A cysteine flanked by tyrosines marks the site addressed here, on a transglutaminase-like enzyme and putative cysteine protease from Bacillota. The binder is a nanobody. All structures and binding outcomes below come from computer prediction, not from measurement.

Target sequence: MISTTSLATTTSVSEVINKNKLDNGVISVNYNKDSKIKVMISKDNKKYSYNLNNQSIQIPLQLGNGKYNVFILENIQGNKYKVLSKQNINLQLQDQNKVYLQPIQLINWNNDMNAIKKAKEITQYCKDDEEKVMAIYNYVINNISYDYDKAKTVKTGYVPCIDEVIKDSKGICYDYSSLFAGMLRSVGVPTKLVMGYKNDIKTYHAWNQVYLQKSNKWVTIDTTYDSCLKNKNLSLSMIKDSNQYKVSKEY

Starting nanobody: QVQLQESGGGLVQAGGSLRLSCAASGTTISEYVMGWYRQAPGKERELVAGIDDDESTVYADSVKSRFTISRDNAKNTVYLQMNSLKPEDTAVYYCAAHRDYFSPNSYWGQGTQVTVSS

Predicted complex (target, then binder):
């Protein structure tokens, strides 16, 4: 729970929150200040927060159609925040999966990235989304290895950079799942980055859910886990039994 | 360095309640994903409940609706309220702090014993 002390200072919400891409299920937030700023969205007793860090970020409205509260919060001291602004935003998408195609802070893809050019190259002859998913899955598990040193040293607030993951050919589960989602979103496949727990992993984990248009369902894919199993020459199945996974957050 | 200390365990009759506490020192828990795990004799350690920095919660199916995880960032403490206890809930309960995704650097408490008698 964020402790807030409301001060009589206000900043115009229209200057901070850009709604030009609301029809895609995203908002852009830009607030240039030296203090620690959070953006919090909430709907139906669920909430998500994003650290701004003097950068413009694109934030998904990932809680479905309906009324959102969007808060801009400034750190005062310790874990205390004050509310700089509050805005109500109503989301009404015809295709609610559209939000899972967009670039967002955690999955910040664009067409100029080498990873995205690679995604388009390896999927250019695929006949459907299932072939695209398989092609990108095989690319990721065969070309990225797990970065055990980074897993020990990564700091709070880390956000993946998709082209650095490709360049380094190494990453942690957050890097794998961001890269996989970025590549798939760029070729039209709705893809979530999800966080939570897997039965045989005693740490907080990240993986993906991928929408298969033909079968009209979301499937669970864990490129980190399979990349590690491939290195041990174990048999793999791309689509996982979702009962082995417990989702805490999705993006 | 982060240290986690569990308390509140003990012996309780079936149908009873206990409240576990996990006090953290050496950091503030506000940016951590916190979890309660348990390990019964001869079994693997399993997730009981998790709570993230946005206070979203997750529960094992076996404890859903009976247990409630909560956090008090001002007191740097995480709680597990356990109601309607069953003998199957007997285990050592561990608090964990996860600060990153798939990291061996999760911090663990020493555990507190919960014993539920029939």
């Amino acid at each position: 729970m964020i402790s807030t002390t409301s001060l009589a200072t206000t900043t115009s919400v229209s200057e901070v929150i850009n709604k030009n891409k609301l029809d895609n299920g995203v908002i852009s937030v830009n607030y240039n200040k030296d203090s620690k700023i959070k953006v919090m969205i909430s709907k139906d007793n669920k909430k998500y927060s994003y650290n701004l860090n003097n950068q413009s970020i694109q934030i998904p409205l990932q809680l479905g159609n309906g009324k959102y509260n969007v808060f801009i919060l400034e750190n005062i001291q310790g874990n205390k925040y004050k509310v700089l602004s509050k805005q109500n935003i109503n989301l009404q998408l015809q295709d609610q999966n559209k939000v899972y195609l967009q670039p967002i802070q955690l999955i910040n893809w664009n067409n100029d990235m080498n990873a995205i050019k690679k995604a388009k190259e390896i999927t250019q002859y695929c006949k459907d989304d299932e072939e695209k998913v398989m092609a990108i899955y095989n690319y990721v598990i065969n070309n990225i290895s797990y970065d055990y040193d980074k897993a020990k040293t990564v700091k709070t607030g880390y956000v993946p950079c998709i082209d650095e993951v490709i360049k380094d050919s190494k990453g942690i589960c957050y890097d794998y799942s961001s890269l996989f989602a970025g590549m798939l979103r760029s070729v039209g496949v709705p893809t979530k980055l999800v966080m939570g727990y897997k039965n045989d992993i005693k740490t907080y984990h990240a993986w993906n859910q991928v929408y298969l248009q033909k079968s009209n369902k979301w499937v669970t894919i864990d490129t980190t886990y399979d990349s590690c199993l491939k290195n041990k020459n174990l048999s793999l199945s791309m689509i996982k039994d979702s009962n082995q996974y417990k989702v805490s957050k999705e993006y | 360095q982060v240290q986690l200390q569990e308390s509140g365990g003990g012996l309780v009759q079936a149908g009873g309640s206990l409240r576990l506490s996990c006090a953290a020192s050496g950091t503030t828990i506000s940016e951590y994903v916190m979890g309660w795990y348990r390990q019964a004799p001869g079994k693997e350690r399993e997730l009981v409940a998790g709570i993230d920095d946005d206070e979203s919660t997750v529960y094992a199916d076996s404890v859903k609706s009976r247990f409630t995880i909560s956090r008090d960032n001002a007191k740097n403490t995480v709680y597990l309220q356990m109601n309607s206890l069953k003998p199957e809930d007997t285990a050592v309960y561990y608090c964990a702090a996860h600060r990153d995704y798939f990291s061996p650097n999760s911090y663990w408490g020493q555990g507190t014993q919960v014993t539920v008698s029939s």

Numbering runs sequentially along each chain, without an antibody scheme. Each mutant is made from, and compared with, the best design so far, called the template. Substitutions are always in the nanobody, and target residues are labelled as such.

## Mutant 1: positions 50 and 103

The first mutant pairs G50→L in CDR2 with S103→R in CDR3. G50 only grazes target Y197, while S103 hydrogen-bonds to the backbone of target A151. The pair is predicted to diminish binding sharply, and no reliable pose emerges. Both add bulk close to the target, so crowding is plausible, but either could be responsible.

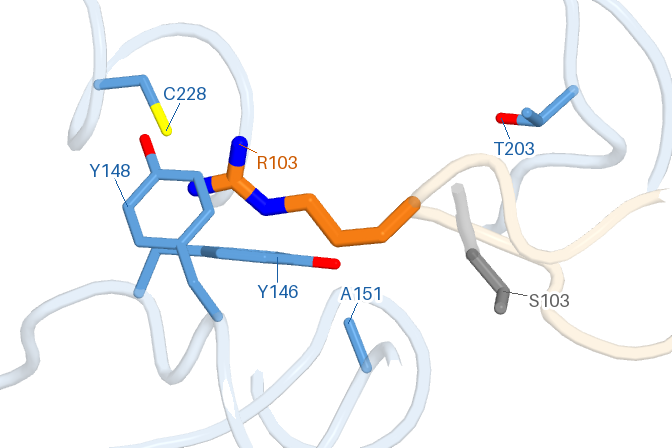
S103→R laid onto the template's pose near target Y146, A151 and T203, with the old side chain gray, the new one orange and target residues blue. Throughout, dashed lines are the polar contacts of just the one model drawn; some don't hold up in repeat predictions, and the text doesn't count them.

## Mutant 2: position 58

V58→A trims a CDR2 valine that rests against target Y197 and S248. The modelled interaction gets weaker. Alanine still reaches Y197 but loses S248, and new contacts elsewhere, including a hydrogen bond from D52 to target Y204, do not compensate. Valine's extra methyl groups probably fill useful space.

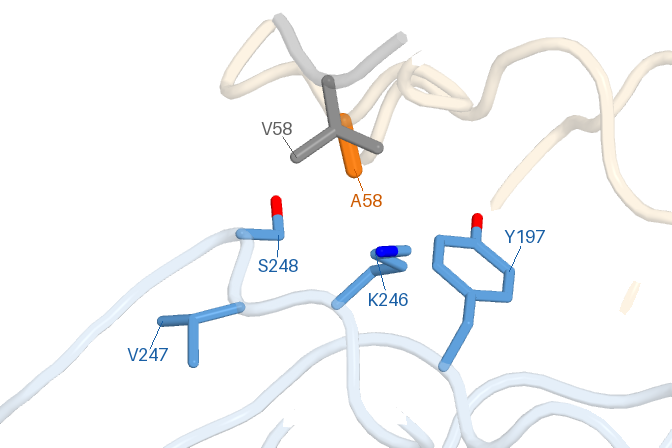
V58→A with target Y197, K246, V247 and S248.

## Mutant 3: positions 50 and 56

G50→R and S56→E put charges into CDR2. The glycine lies at the edge of target Y197, and the serine brushes target K47 and S248. This mutant is predicted to bind far worse and has no dependable pose. Arginine may be hard to accommodate beside Y197, though its effect cannot be separated from the glutamate's.

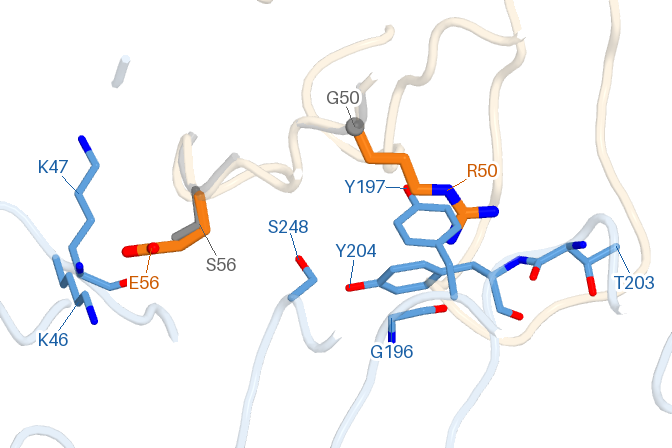
G50→R and S56→E laid onto the template's pose near target K47, Y197, Y204 and S248.

## Mutant 4: position 50

G50→V alone changes the glycine that skims target Y197. It is predicted to be very harmful, again leaving the pose uncertain. This time position 50 is isolated as the cause. Glycine may allow a close approach or a local backbone shape that valine disturbs.

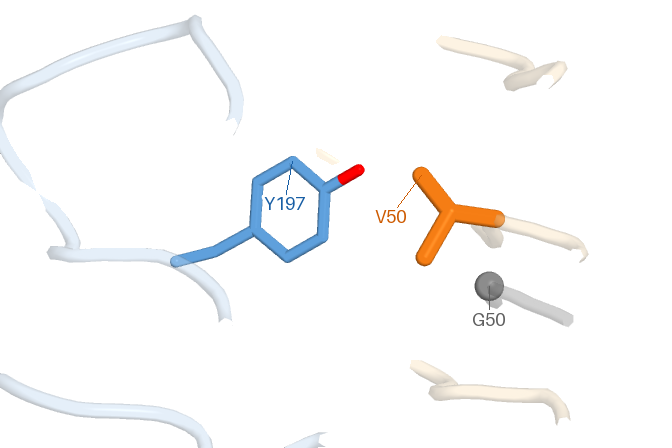
G50→V with target Y197.

## Mutant 5: position 52

D52→Y replaces a CDR2 aspartate that lies against target K249 and forms a salt bridge with it. The mutant is predicted to bind much more weakly, with no trustworthy pose. A large neutral ring cannot pair with the lysine's charge and probably fits poorly in the aspartate's place.

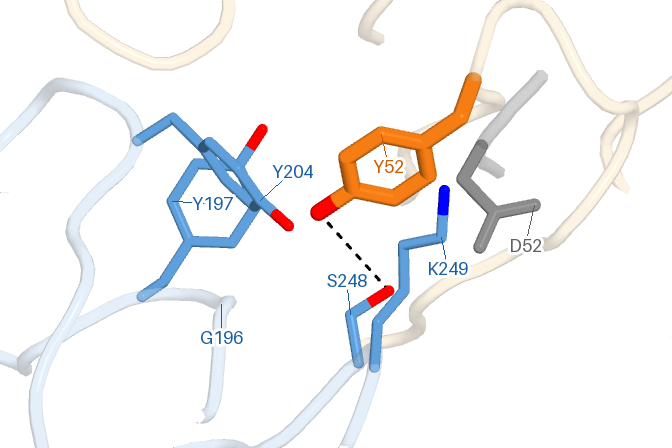
D52→Y with target Y197, Y204, S248 and K249.

## Mutant 6: positions 31 and 33

E31→Y and V33→W bring aromatic rings into CDR1, where E31 contacts target T156 and V33 contacts target Y204. Together they are predicted to diminish binding. The complex has no well-defined pose, so contacts offer no explanation, although tryptophan may be too large for the space beside Y204.

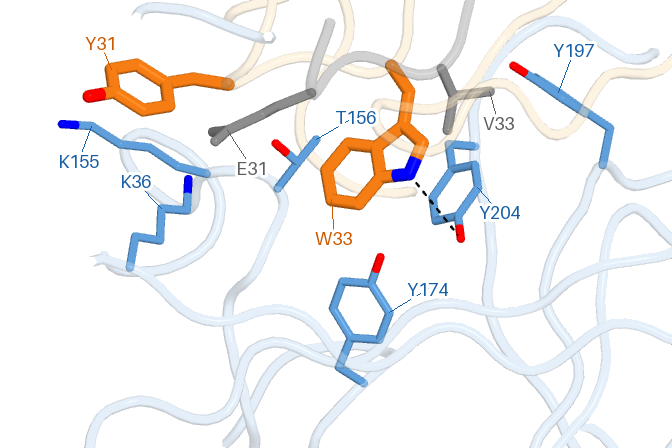
E31→Y and V33→W with target K36, T156, Y174 and Y204.

## Mutant 7: position 31

E31→Y now appears by itself, replacing the glutamate that leans on target T156. The result is predicted to bind worse. Tyrosine finds no stable partner, and S103 loses its hydrogen bond to target A151, although framework W108 gains contact with target K202. Glutamate seems better suited to this polar edge. Since a pose survives here, V33→W probably contributed to its loss in mutant 6.

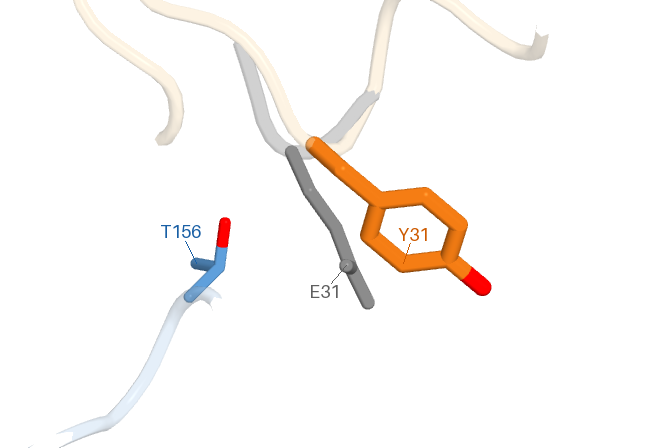
E31→Y beside target T156, with the old binder laid onto the new pose.

## Mutant 8: position 101

Y101→V shrinks a CDR3 tyrosine that sits against target Y174. The substitution is predicted to boost binding greatly. Valine nestles among target M195, Y204, H205 and A206, while D52 and S56 gain hydrogen bonds to target S248. A compact hydrophobic side chain apparently enters a recess that the tyrosine does not occupy. This mutant becomes the template.

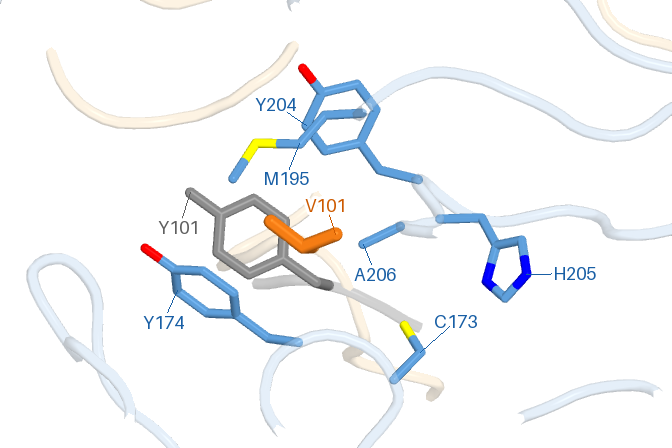
Y101→V with target Y174, M195, Y204, H205 and A206.

## Mutant 9: positions 52 and 99

D52→R is combined with R99→N in CDR3. D52 pairs with target K249 and hydrogen-bonds to target S248, while R99 bonds to the backbone of target K152. The modelled interaction gets much weaker, and no convincing pose remains. A positive charge facing K249 is a likely culprit, but R99→N may contribute.

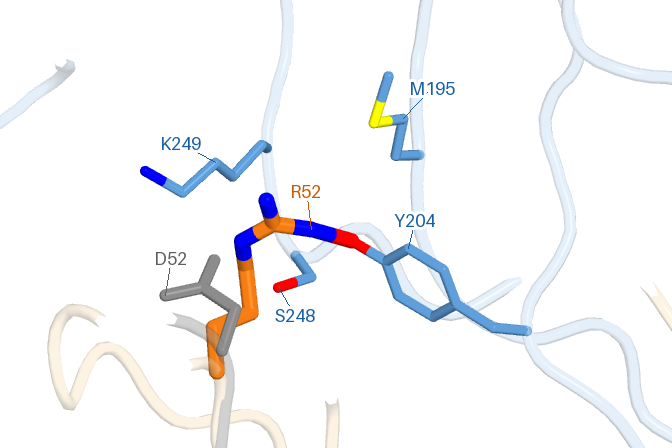
D52→R with target M195, Y204, S248 and K249.

## Mutant 10: positions 102, 104 and 105

F102→Q, P104→R and N105→R rework CDR3. F102 lies on target I172, C173 and Y174, and P104 on target A151. N105 touches target K152 and hydrogen-bonds to its backbone. The combination is predicted to be harmful.

R104 engages target Y146 and A151, but Q102 only brushes A151 and R105 loses the bond to K152. Salt bridges from E31 to target K36 and from E44 to target K202 also disappear. Added positive charge may suit this lysine-rich surface poorly, though no substitution can be singled out.

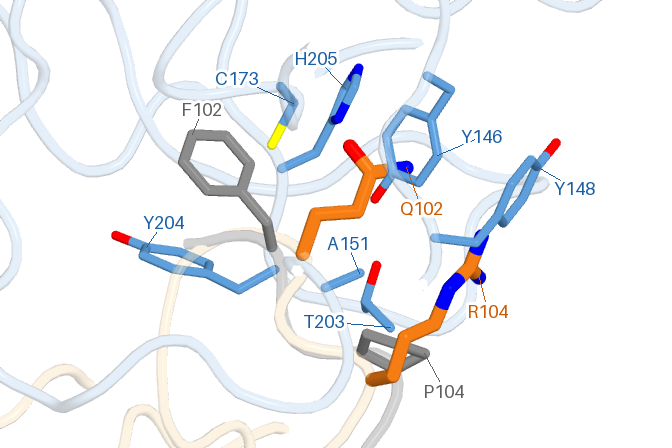
F102→Q and P104→R with target Y146, A151, C173 and Y204.

## Mutant 11: positions 100 and 102

D100→A and F102→G both shorten CDR3 side chains. D100 has only glancing contact with target V154, T156, Y158 and Y204, whereas F102 covers target I172, C173 and Y174. This mutant is predicted to bind more tightly.

A100 settles against target V154 and K155, and the G102 backbone hydrogen-bonds to target Y146 and to the backbone of target Y204. Less bulk may let the loop seat closely enough for its main chain to do the work. Credit belongs to the pair, and both pass into the template.

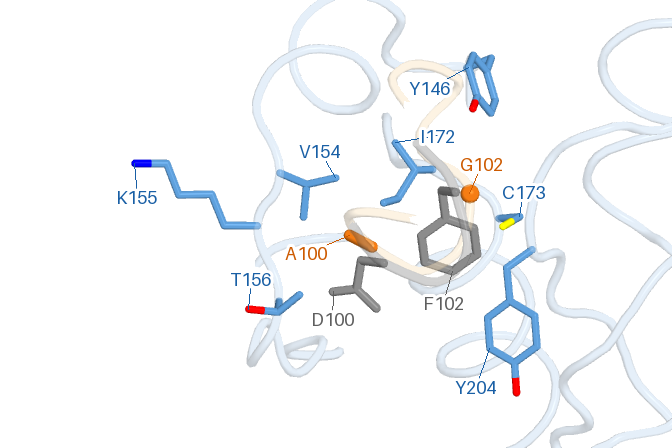
D100→A and F102→G with target Y146, V154, K155, C173 and Y204.

## Mutant 12: positions 28, 56 and 99

T28→S, S56→G and R99→K touch each CDR. T28 has no lasting target contact, S56 hydrogen-bonds to the backbone of target S248, and R99 now makes a backbone-to-backbone bond with target T156. The set is predicted to be helpful.

S28 hydrogen-bonds to target N79 and K99 to the backbone of target K152. G56 gives up its bond, and D52 loses its salt bridge to target K249 while staying in contact. The new bonds may outweigh these losses, but individual contributions are unresolved. All three substitutions join the template.

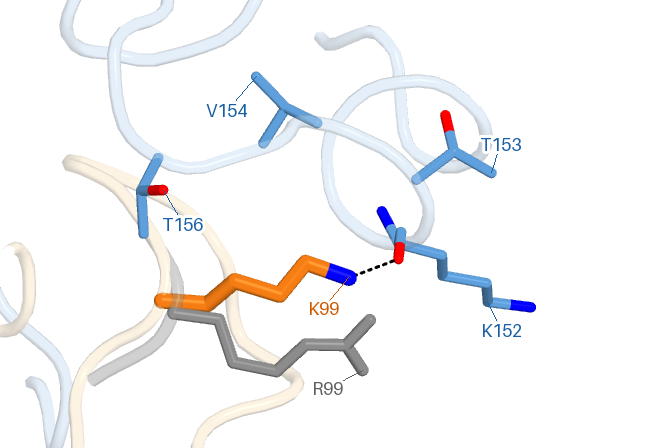
R99→K with target K152, T153, V154 and T156.

## Mutant 13: positions 59 and 99

Y59→F changes a CDR2 residue that scarcely reaches target K246, and K99→Y removes the lysine bonded to the backbone of target K152. The pair is predicted to be harmless but brings no gain, so the template stays. F59 remains peripheral, and Y99 bonds backbone to backbone with target T156. Position 99 may be tolerant because that alternative needs no particular side chain.

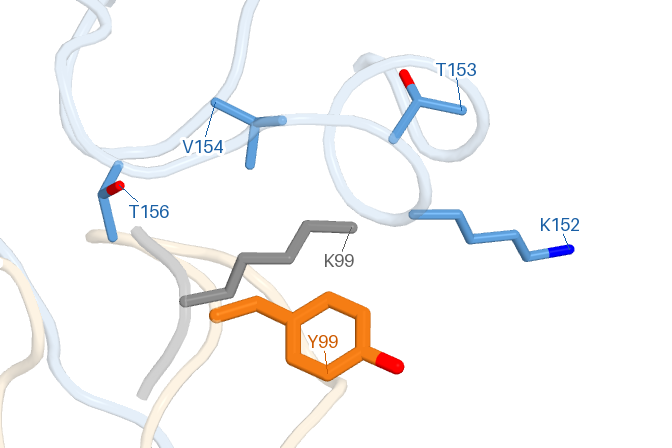
K99→Y with target K152, T153, V154 and T156.

## Mutant 14: positions 28 and 30

S28→D and S30→P alter CDR1 beside target N79, which S28 hydrogen-bonds to and S30 rests on. Predicted binding is about the same, and neither is kept. P30 maintains the contact, while D28 loses the bond. Elsewhere, K99 gains contact with target V154 and T156 as V101 loses some of its packing, shifts that may offset each other.

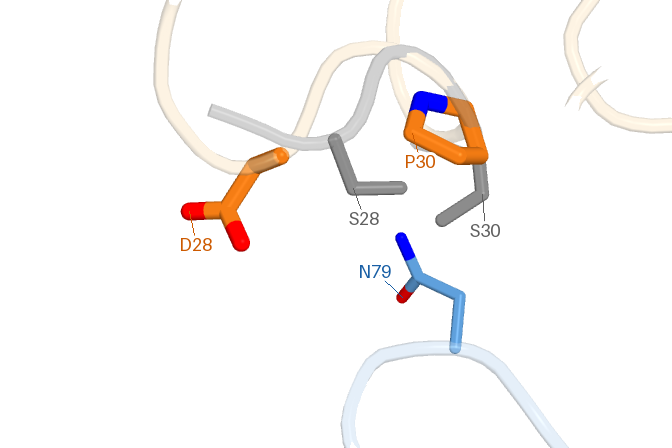
S28→D and S30→P with target N79.

## Mutant 15: positions 52, 102 and 106

This mutant carries D52→T, G102→R and S106→P. D52 engages target S248 and K249, the G102 backbone bonds to target Y146 and Y204, and S106 grazes target T203. The trio is predicted to bind more weakly.

T52 still touches K249 but loses the S248 bond, and P106 has no steady partner. R102 lies on target C173 and Y204 without glycine's backbone bonds, while V101 loses target Y204, H205 and A206. The long arginine may unseat the loop, although the other substitutions could share the blame.

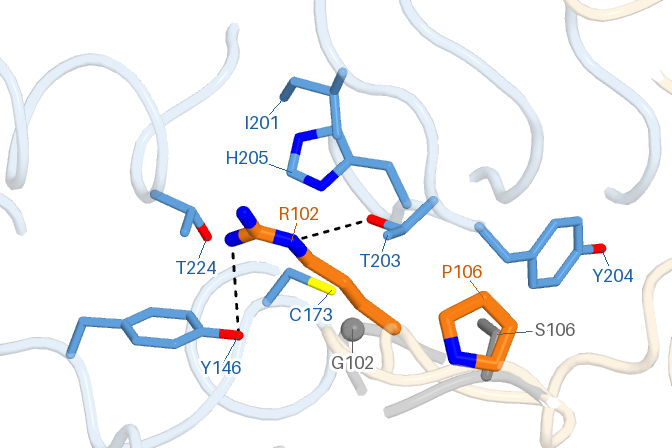
G102→R and S106→P with target Y146, C173, T203 and Y204.

## Mutant 16: positions 28 and 104

S28→G removes the hydroxyl bonded to target N79, and P104→F replaces the proline resting on target A151. The modelled interaction is essentially unchanged, so the template stands. G28 loses contact, while F104 spreads over target Y146, Y148, A151, K152 and T203. However, hydrogen bonds from G102 to target Y146 and from S103 to target A151 vanish. The extra packing may merely balance the lost bonds.

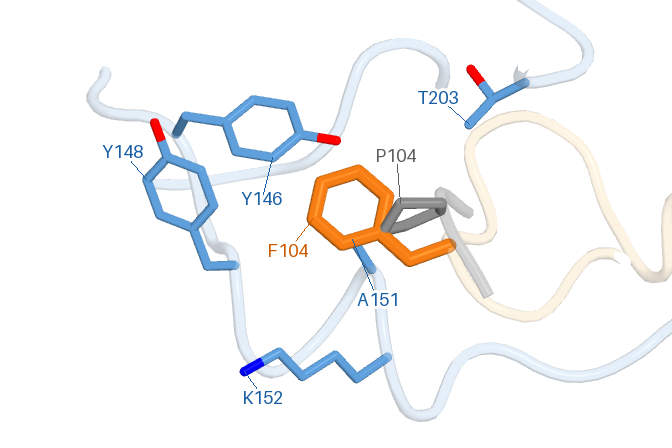
P104→F with target Y146, Y148, A151, K152 and T203.

## Mutant 17: positions 32, 50 and 59

Y32→F in CDR1 accompanies G50→Y and Y59→L. Y32 contacts target T156, while G50 and Y59 only skim target Y197 and K246, respectively. The mutant is predicted to bind worse.

F32 and L59 behave much like their predecessors, and Y50 lies against target Y197 and Y204. S30 loses target N79, and both H98 and S103 lose contacts with target T203. A ring at position 50 can thus be accommodated in this template, perhaps at the cost of shifting other loops, though its effect is not isolated.

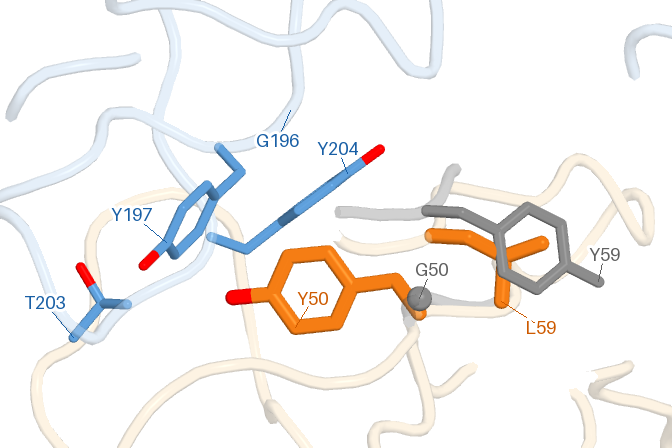
G50→Y and Y59→L with target G196, Y197, T203 and Y204.

## What the target wants

The best design is mutant 12, which carries T28→S, S56→G, R99→K, D100→A, Y101→V and F102→G. It is predicted to bind far better than the starting nanobody, with a confidently modelled interface.

Final nanobody: QVQLQESGGGLVQAGGSLRLSCAASGTSISEYVMGWYRQAPGKERELVAGIDDDEGTVYADSVKSRFTISRDNAKNTVYLQMNSLKPEDTAVYYCAAHKAVGSPNSYWGQGTQVTVSS

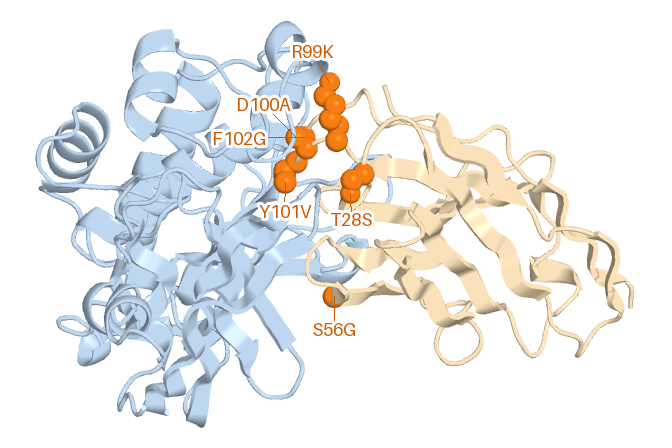
The whole final complex, with the target pale blue, the binder pale orange and side chains that differ from the start as orange spheres.

The predictions favor small side chains in the middle of CDR3. The clearest case is valine at 101, tucked among target Y174, M195, Y204, H205 and A206. Alanine at 100 and glycine at 102 are favored as a pair, with the glycine backbone bonding to target Y146 and Y204. Polar S103 and N105 hold the backbone of target A151 and K152.

Around this core, the predictions favor acidic residues facing target lysines: D52, D53 and D54 near K249, E31 at K36, E44 at K202 and D61 at K246. Modest hydrophobic side chains suit the target's tyrosines, with V33 on Y204 and L47 and V58 on Y197. Positions 28, 30, 59, 99 and 104 appear more flexible in what they accept.

The predictions argue against replacing G50 or D52, trimming V58, or placing tyrosine at 31. Every mutant that introduces arginine is also predicted to bind worse, though always alongside other changes. Extra contact is not enough here if it costs CDR3 its close fit and backbone hydrogen bonds.